# A nanobody against a CGNR zinc finger protein

The target is a CGNR zinc finger domain-containing protein from Nesterenkonia, and the sequence used here may be just one domain of it. The binding site combines helices with neighbouring loops and presents a mixture of nonpolar, polar and charged groups.

Target sequence: MENWLFIGGFASLDLVNTKRDRWSATPRETLTTPASITRWADAQGFGPHAFCAGDRELEEVRQFREALYALVMSPKGPARSVDIDLINQHACSLPGALLQKAPREQGGVVTRPAVGSVSNLLTVLAHEFIWMVGEYGTGKVKECEHERCGLVFVDASRGMKRRWCSMRRCGNRAKVQRHAQKGQPAQIQE

Starting nanobody (VHH): QVQLVESGGGLVQPGGSLRLSCAASGFTFSNYLMNWYRQVPGQGLEWVTSIGSRGYIRYADSVKGRFTVSRDNPKSTVSLQMNSLKPEDTGVYYCMAWELHPSFPIHWGQGTQVTVSS

Structure prediction before any mutation:
Amino acid sequence: MENWLFIGGFASLDLVNTKRDRWSATPRETLTTPASITRWADAQGFGPHAFCAGDRELEEVRQFREALYALVMSPKGPARSVDIDLINQHACSLPGALLQKAPREQGGVVTRPAVGSVSNLLTVLAHEFIWMVGEYGTGKVKECEHERCGLVFVDASRGMKRRWCSMRRCGNRAKVQRHAQKGQPAQIQE
Amino acid sequence: QVQLVESGGGLVQPGGSLRLSCAASGFTFSNYLMNWYRQVPGQGLEWVTSIGSRGYIRYADSVKGRFTVSRDNPKSTVSLQMNSLKPEDTGVYYCMAWELHPSFPIHWGQGTQVTVSS
């Protein structure tokens, strides 16, 4: 199990956090195979095994992830046009992913988008990211203050006071608990 | 039970105005991106406008300057003021609610007919 943490406040930031230990000289890639993409999407809540991915899609997802990271964590100078263009390219396909055969033709309730490909996944994430930036600005995106963490999240708290990816995870690490960083994603929603 | 109920459609002459309303229930309205889509005769479903939970707004180029979207979170409603209506605005208008995090649920209303005809 890749032990992904879903603490970013948005799925696009949770994707950014699939590259772990960004603070170190040897960051850890958790999207190691094409199947990792499908498992991550399932764990995020897009439904069980909605699609298959190949090596090209794996590289595409990694490139998209790093474009998101650069856009939220690059505080100096203008954002790179290549990163902006990549995000906008995926967002131009919406609402195609949202307009797939929803039960609406029968008057029923639609509960989740039908994410049937890596392309659909990236479209949903690009739109979420654009709306997150429009609603919060990139200035509300922070990196966890624990020196050995590197996870990013939206700080929606009053006064921008949130310091940690979660109090339960990195607040507790101040108590010299060196290996207890995995296995508790539900506690992050505090 | 989740419900989205559109109202305010009708027949109007070109250049006229209509105000659509969408009443929502059964979910935490303030967490949702609210959207208007339309089904234009002979075409697929077309995005019209979206309004975020904190008030960020986008419009399709075809309606920019003529349509105004707004929301009232305490009343769980979203509205679409449509001015300077054209025959090409004819269609069934759907309210759609999309929670962007964590699970991305989507809910559609049943639609309200707008007909712009001379």

Residues are numbered sequentially along each chain, not by an antibody scheme. All structures and binding effects described here are computed, not measured. Each step makes a substitution in the nanobody and is compared with the reference, the best design up to that point.

## 1. Arg58→Ile

With Arg58→Ile in CDR2, the nanobody is predicted to bind more weakly. The arginine lies against the target's Trp131, whereas the variant cannot be placed reliably. A long, positively charged side chain can stretch across an indole ring, and the short, branched isoleucine probably lacks that reach. The starting design remains the reference.

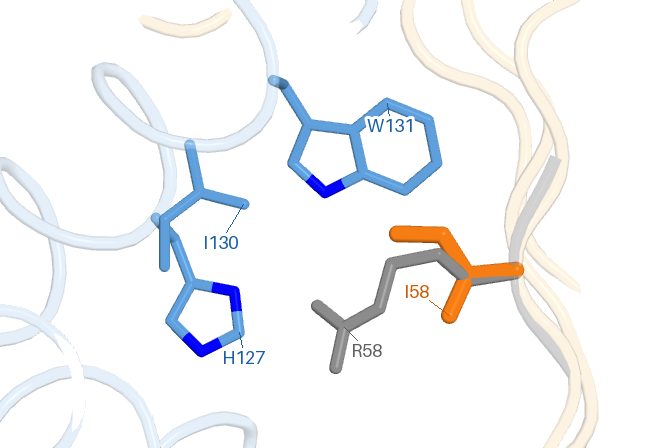
Arg58→Ile is laid onto the earlier pose near target His127, Ile130 and Trp131, with the old side chain gray, the new one orange and target residues blue. In every panel, a dashed line is a polar contact in that particular model; a bond that most other predictions lack is treated as absent in the text.

## 2. Ser53→Gly

Ser53→Gly, also in CDR2, gives higher predicted affinity and is carried forward. Serine hydrogen-bonds to the target's Glu135 through both side chain and backbone, and glycine keeps only the backbone bond. Elsewhere, the binder's Leu45 and Ser103 lose their contacts with target Leu99 and Arg112, respectively. These losses do not explain a gain, though glycine's freedom may let the loop settle around the glutamate with less strain.

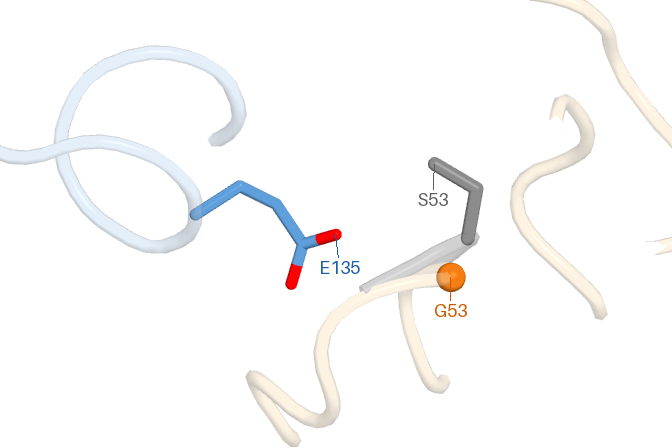
Ser53→Gly is shown beside target Glu135.

## 3. Gly52→Gln

Gly52→Gln is predicted to be severely damaging, so the reference stands. This CDR2 glycine only grazes the target's Trp131 and Glu135, and no dependable complex emerges with glutamine. The likely reason is a lack of room: a residue with little contact may matter because it lets its neighbours approach the target.

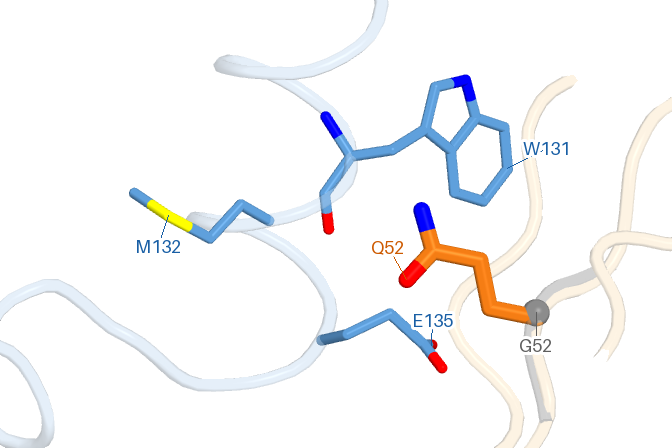
Gly52→Gln is superimposed on the earlier pose near target Trp131, Met132 and Glu135.

## 4. Ile106→Gln

Predicted affinity is lower with Ile106→Gln in CDR3, and the substitution is dropped. Isoleucine rests on the target's Pro113 while its backbone hydrogen-bonds to that of target Thr111. The variant's binding geometry is uncertain. Glutamine could in principle form the same backbone bond, so its flexible, polar side chain is presumably a poorer partner for the proline ring.

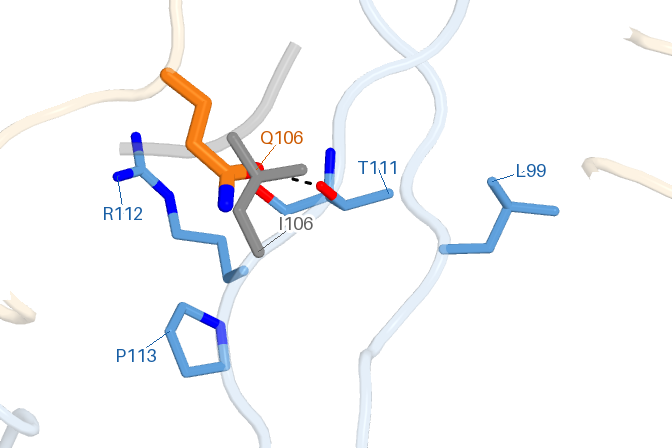
Ile106→Gln is shown with target Leu99, Thr111, Arg112 and Pro113.

## 5. Ser103→Pro

The Ser103→Pro variant is predicted to bind more tightly and becomes the reference. Where this CDR3 serine only brushes the target's Arg112, proline packs against it. The adjacent binder residue, Pro102, also gains contact with target Ala11, Gln44 and Gly45. Consecutive prolines restrict the backbone, which may hold the loop in a shape that fits the site.

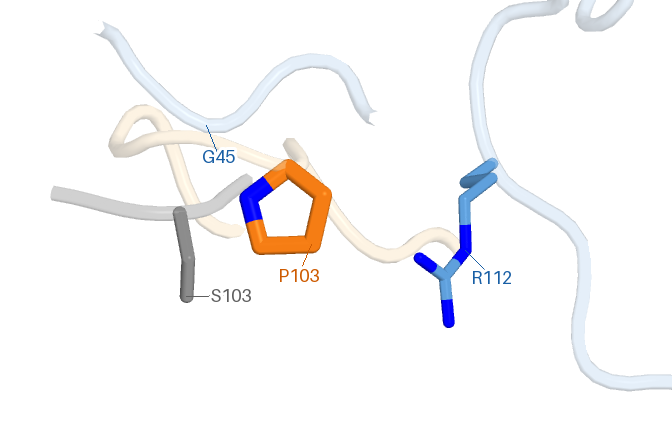
Ser103→Pro is shown between target Gly45 and Arg112.

## 6. Asn31→Ser

Asn31→Ser in CDR1 is predicted to be tolerated, with essentially no change in affinity. Neither residue touches the target consistently, as is compatible with a neutral exchange of small polar groups. The binder's Tyr94 and Phe104 pick up contacts with target Arg104 and Ala11, respectively, without evident benefit. Asparagine is retained.

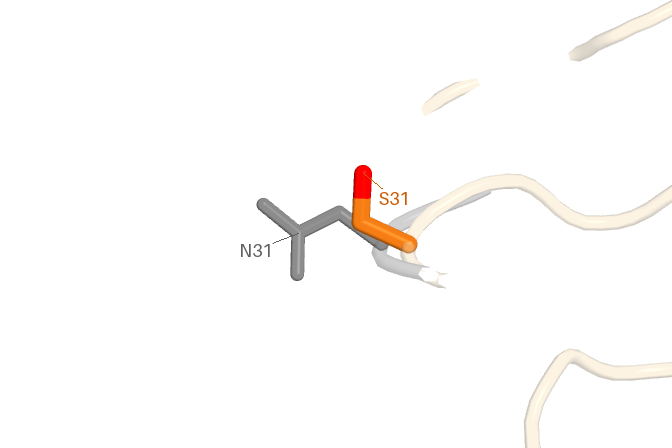
Asn31→Ser is shown with no target residue close enough to be drawn.

## 7. Phe104→Trp

Phe104→Trp in CDR3 lowers predicted affinity and is not kept. Phenylalanine sits among the target's Phe46, Pro113, Val124 and Glu128. Tryptophan still touches Phe46 but trades the others for Ala11, Gln44 and Gly45. The binder's Pro102 loses target Ala11, and its Pro103 loses target Arg112. The larger ring apparently does not fit the original pocket and disturbs the loop as it shifts.

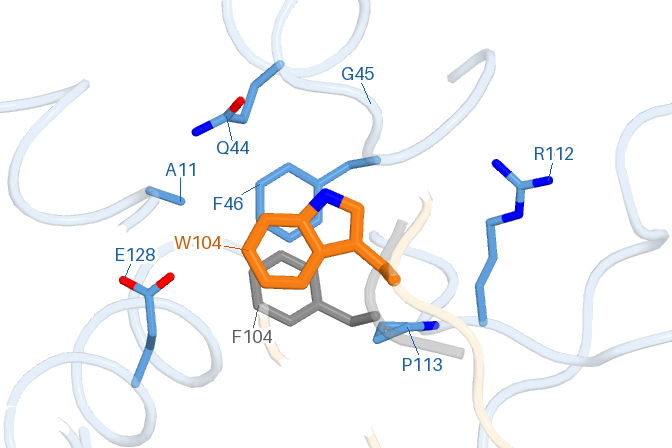
Phe104→Trp is shown among target Ala11, Gln44, Gly45, Phe46, Pro113 and Glu128.

## 8. Tyr56→Val

The nanobody carrying Tyr56→Val in CDR2 is predicted to bind more weakly, and tyrosine stays. Valine preserves the packing on target Gly134 and Glu135 and the backbone bond to Glu135, and even adds contact with Trp131. However, the binder's neighbouring Gly55 loses its own backbone bond to Glu135. A flat ring may cover the helix surface at Gly134, and support the CDR2 turn, better than a small branched group does.

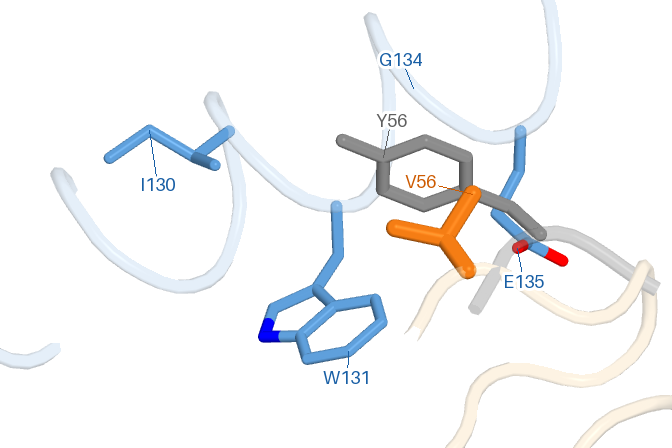
Tyr56→Val is shown against target Ile130, Trp131, Gly134 and Glu135.

## 9. Pro102→Phe

Predicted affinity falls sharply with Pro102→Phe in CDR3, leaving the reference unchanged. Proline nestles against the target's Ala11, Gln44, Gly45 and Phe46, of which phenylalanine keeps only Gln44 and Gly45. The binder's Phe104 also loses target Val124 and Glu128, and gains elsewhere do not compensate. Replacing the compact, rigid ring probably distorts the loop that seats Phe104.

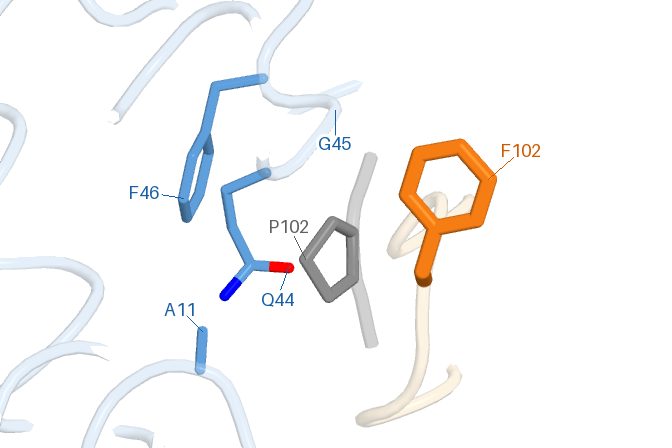
Pro102→Phe is shown beside target Ala11, Gln44, Gly45 and Phe46.

## 10. Ile106→Tyr

Ile106→Tyr is predicted to be advantageous, and this variant takes over as the reference. Tyrosine keeps the backbone pairing with target Thr111 and the packing on Arg112 and Pro113. It extends that packing to target Leu99, Val110 and Thr111, and hydrogen-bonds to the backbones of target Gln100 and Val110.

Nearby, the binder's Trp98 reaches target Leu99, its Tyr94 meets Lys101, and its Trp108 bonds to the Gln100 backbone, although its Pro102 slips off Gly45. Unlike glutamine, tyrosine offers a broad nonpolar face as well as a polar tip, which plausibly suits a loop with both hydrophobic side chains and exposed backbone.

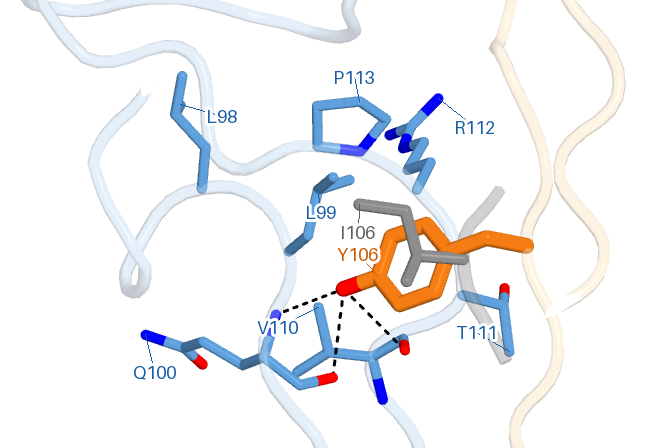
Ile106→Tyr is shown with target Leu99, Gln100 and Val110 through Pro113.

## 11. Pro103→Ser

With Pro103→Ser, which restores the starting residue, the nanobody is predicted to bind much more weakly. Proline packs on the target's Arg112, while the serine variant has no well-defined placement. The result agrees with step 5 and suggests that a stiffened CDR3 still matters with Tyr106 present. Proline is kept.

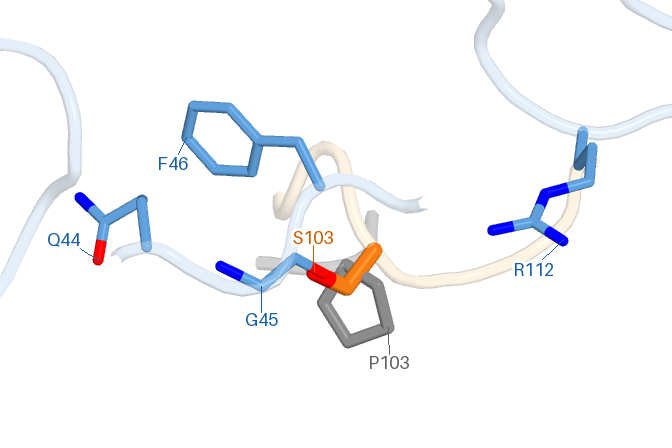
Pro103→Ser is shown near target Gln44, Gly45, Phe46 and Arg112.

## 12. Pro102→Ala

Pro102→Ala is predicted to be highly damaging and is discarded. The proline contacts target Ala11 and Gln44 in the reference, but modelling yields no trustworthy complex for alanine. Since both a larger and a smaller residue fare badly here, excess bulk cannot be the whole explanation. Proline's particular shape and backbone constraint are the likelier requirement.

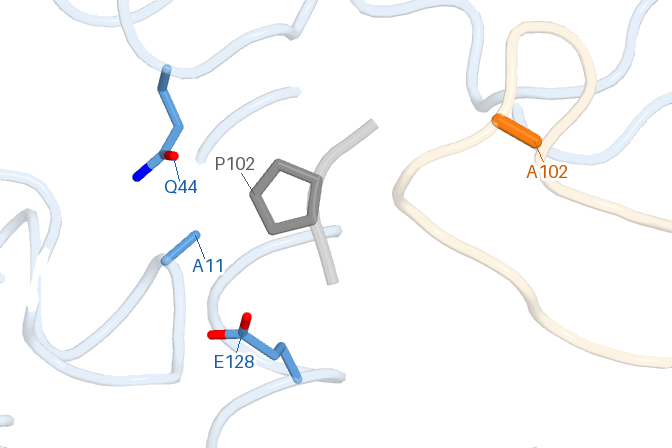
Pro102→Ala is overlaid on the earlier pose near target Ala11, Gln44 and Glu128.

## 13. Tyr56→Arg

Tyr56→Arg gives far lower predicted affinity, so the reference holds. Arginine might seem a natural partner for the target's Glu135, yet it touches only Trp131 and Gly134, losing tyrosine's packing and backbone bond with the glutamate. The binder's Arg54 also leaves target Tyr136, and, as with valine, its Gly55 no longer bonds to Glu135. The ring again appears to support the turn, and another positive charge near the binder's Arg54 and Arg58 may add to the cost.

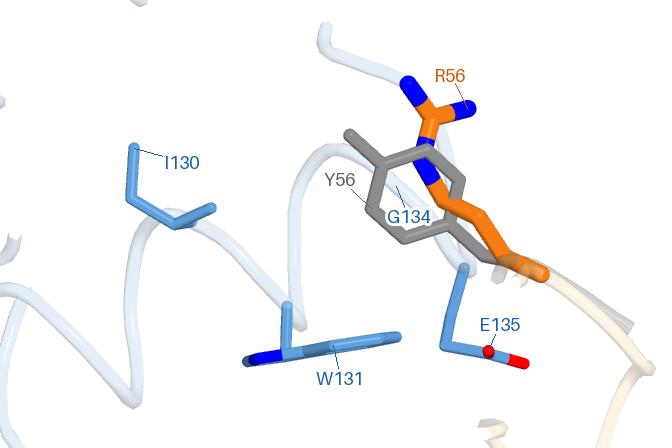
Tyr56→Arg is shown against target Ile130, Trp131, Gly134 and Glu135.

## 14. Phe104→Gly

The Phe104→Gly variant is predicted to bind far more weakly and is set aside. Phenylalanine fills the space bounded by target Ala11, Phe46, Pro113, Val124 and Glu128, and without it the nanobody finds no convincing position. Glycine would empty this largely nonpolar pocket and loosen the loop. Together with the tryptophan result, this points to a pocket sized for a phenyl ring.

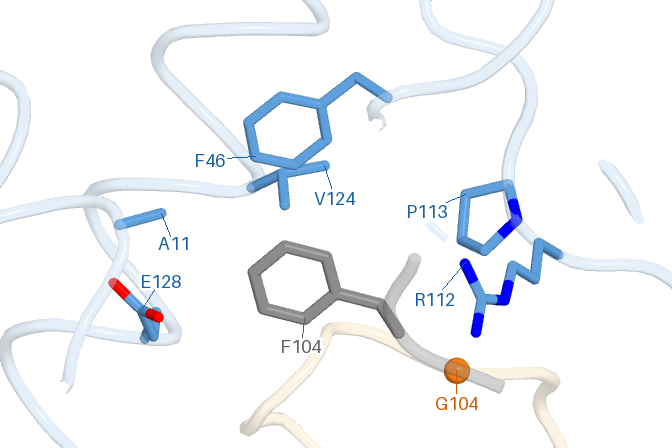
Phe104→Gly is shown among target Ala11, Phe46, Arg112, Pro113, Val124 and Glu128.

## 15. Leu33→Val

Leu33→Val in CDR1 leaves predicted affinity about the same. Both side chains lie against the target's Trp131, so a shorter aliphatic group seems sufficient. Among other small shifts, the binder's Tyr37 gains contact with target Leu99 as its Trp98 loses it. With no clear advantage to valine, leucine remains.

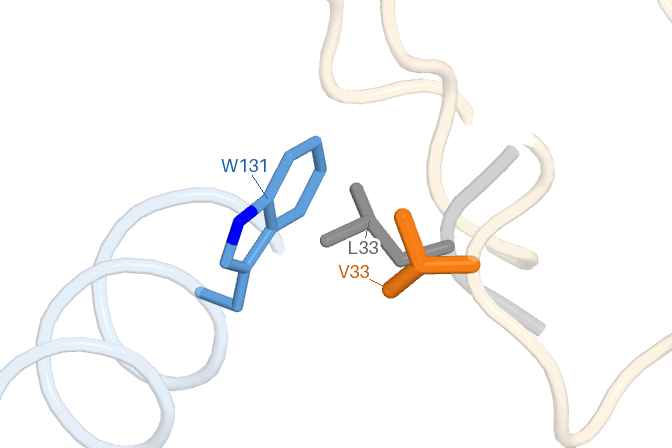
Leu33→Val is shown beside target Trp131.

## The resulting design

The best design is the reference from step 10, carrying Ser53→Gly + Ser103→Pro + Ile106→Tyr. It is predicted to bind much more tightly than the starting nanobody, although confidence in its modelled interface is only moderate.

Final sequence: QVQLVESGGGLVQPGGSLRLSCAASGFTFSNYLMNWYRQVPGQGLEWVTSIGGRGYIRYADSVKGRFTVSRDNPKSTVSLQMNSLKPEDTGVYYCMAWELHPPFPYHWGQGTQVTVSS

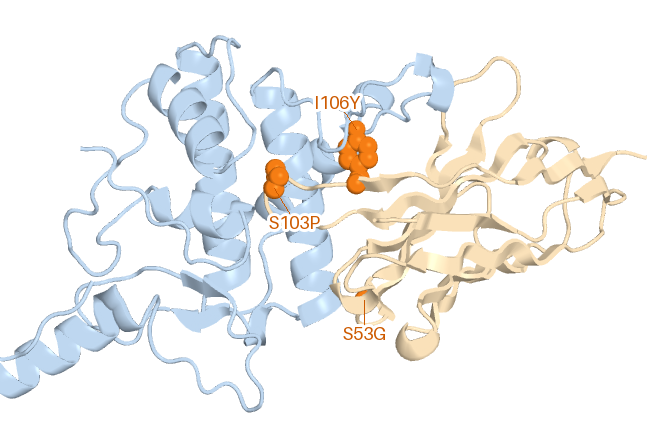
The final complex is shown with the target pale blue, the binder pale orange and the side chains that differ from the start as orange spheres.

## What the target wants from a binder

Along the target helix bearing Trp131 and Glu135, the predictions favor a close-fitting CDR2 that engages the glutamate through backbone hydrogen bonds. This means glycine at binder positions 52 and 53, tyrosine at 56 and arginine at 58. Leucine and valine serve about equally at 33, and position 31 accepts asparagine or serine.

In CDR3, they favor prolines at 102 and 103, followed by Phe104 in the pocket around target Phe46, Pro113 and Val124. Tyrosine at 106 supplies both packing and hydrogen bonds to the target loop residues from Leu99 to Pro113.

The predictions argue against adding bulk at binder position 52, replacing either CDR3 proline, or overfilling or emptying the pocket at 104. They also disfavor a short branched residue at 58, a flexible polar one at 106, and giving up the ring at 56, even for a charge that seems to complement the target.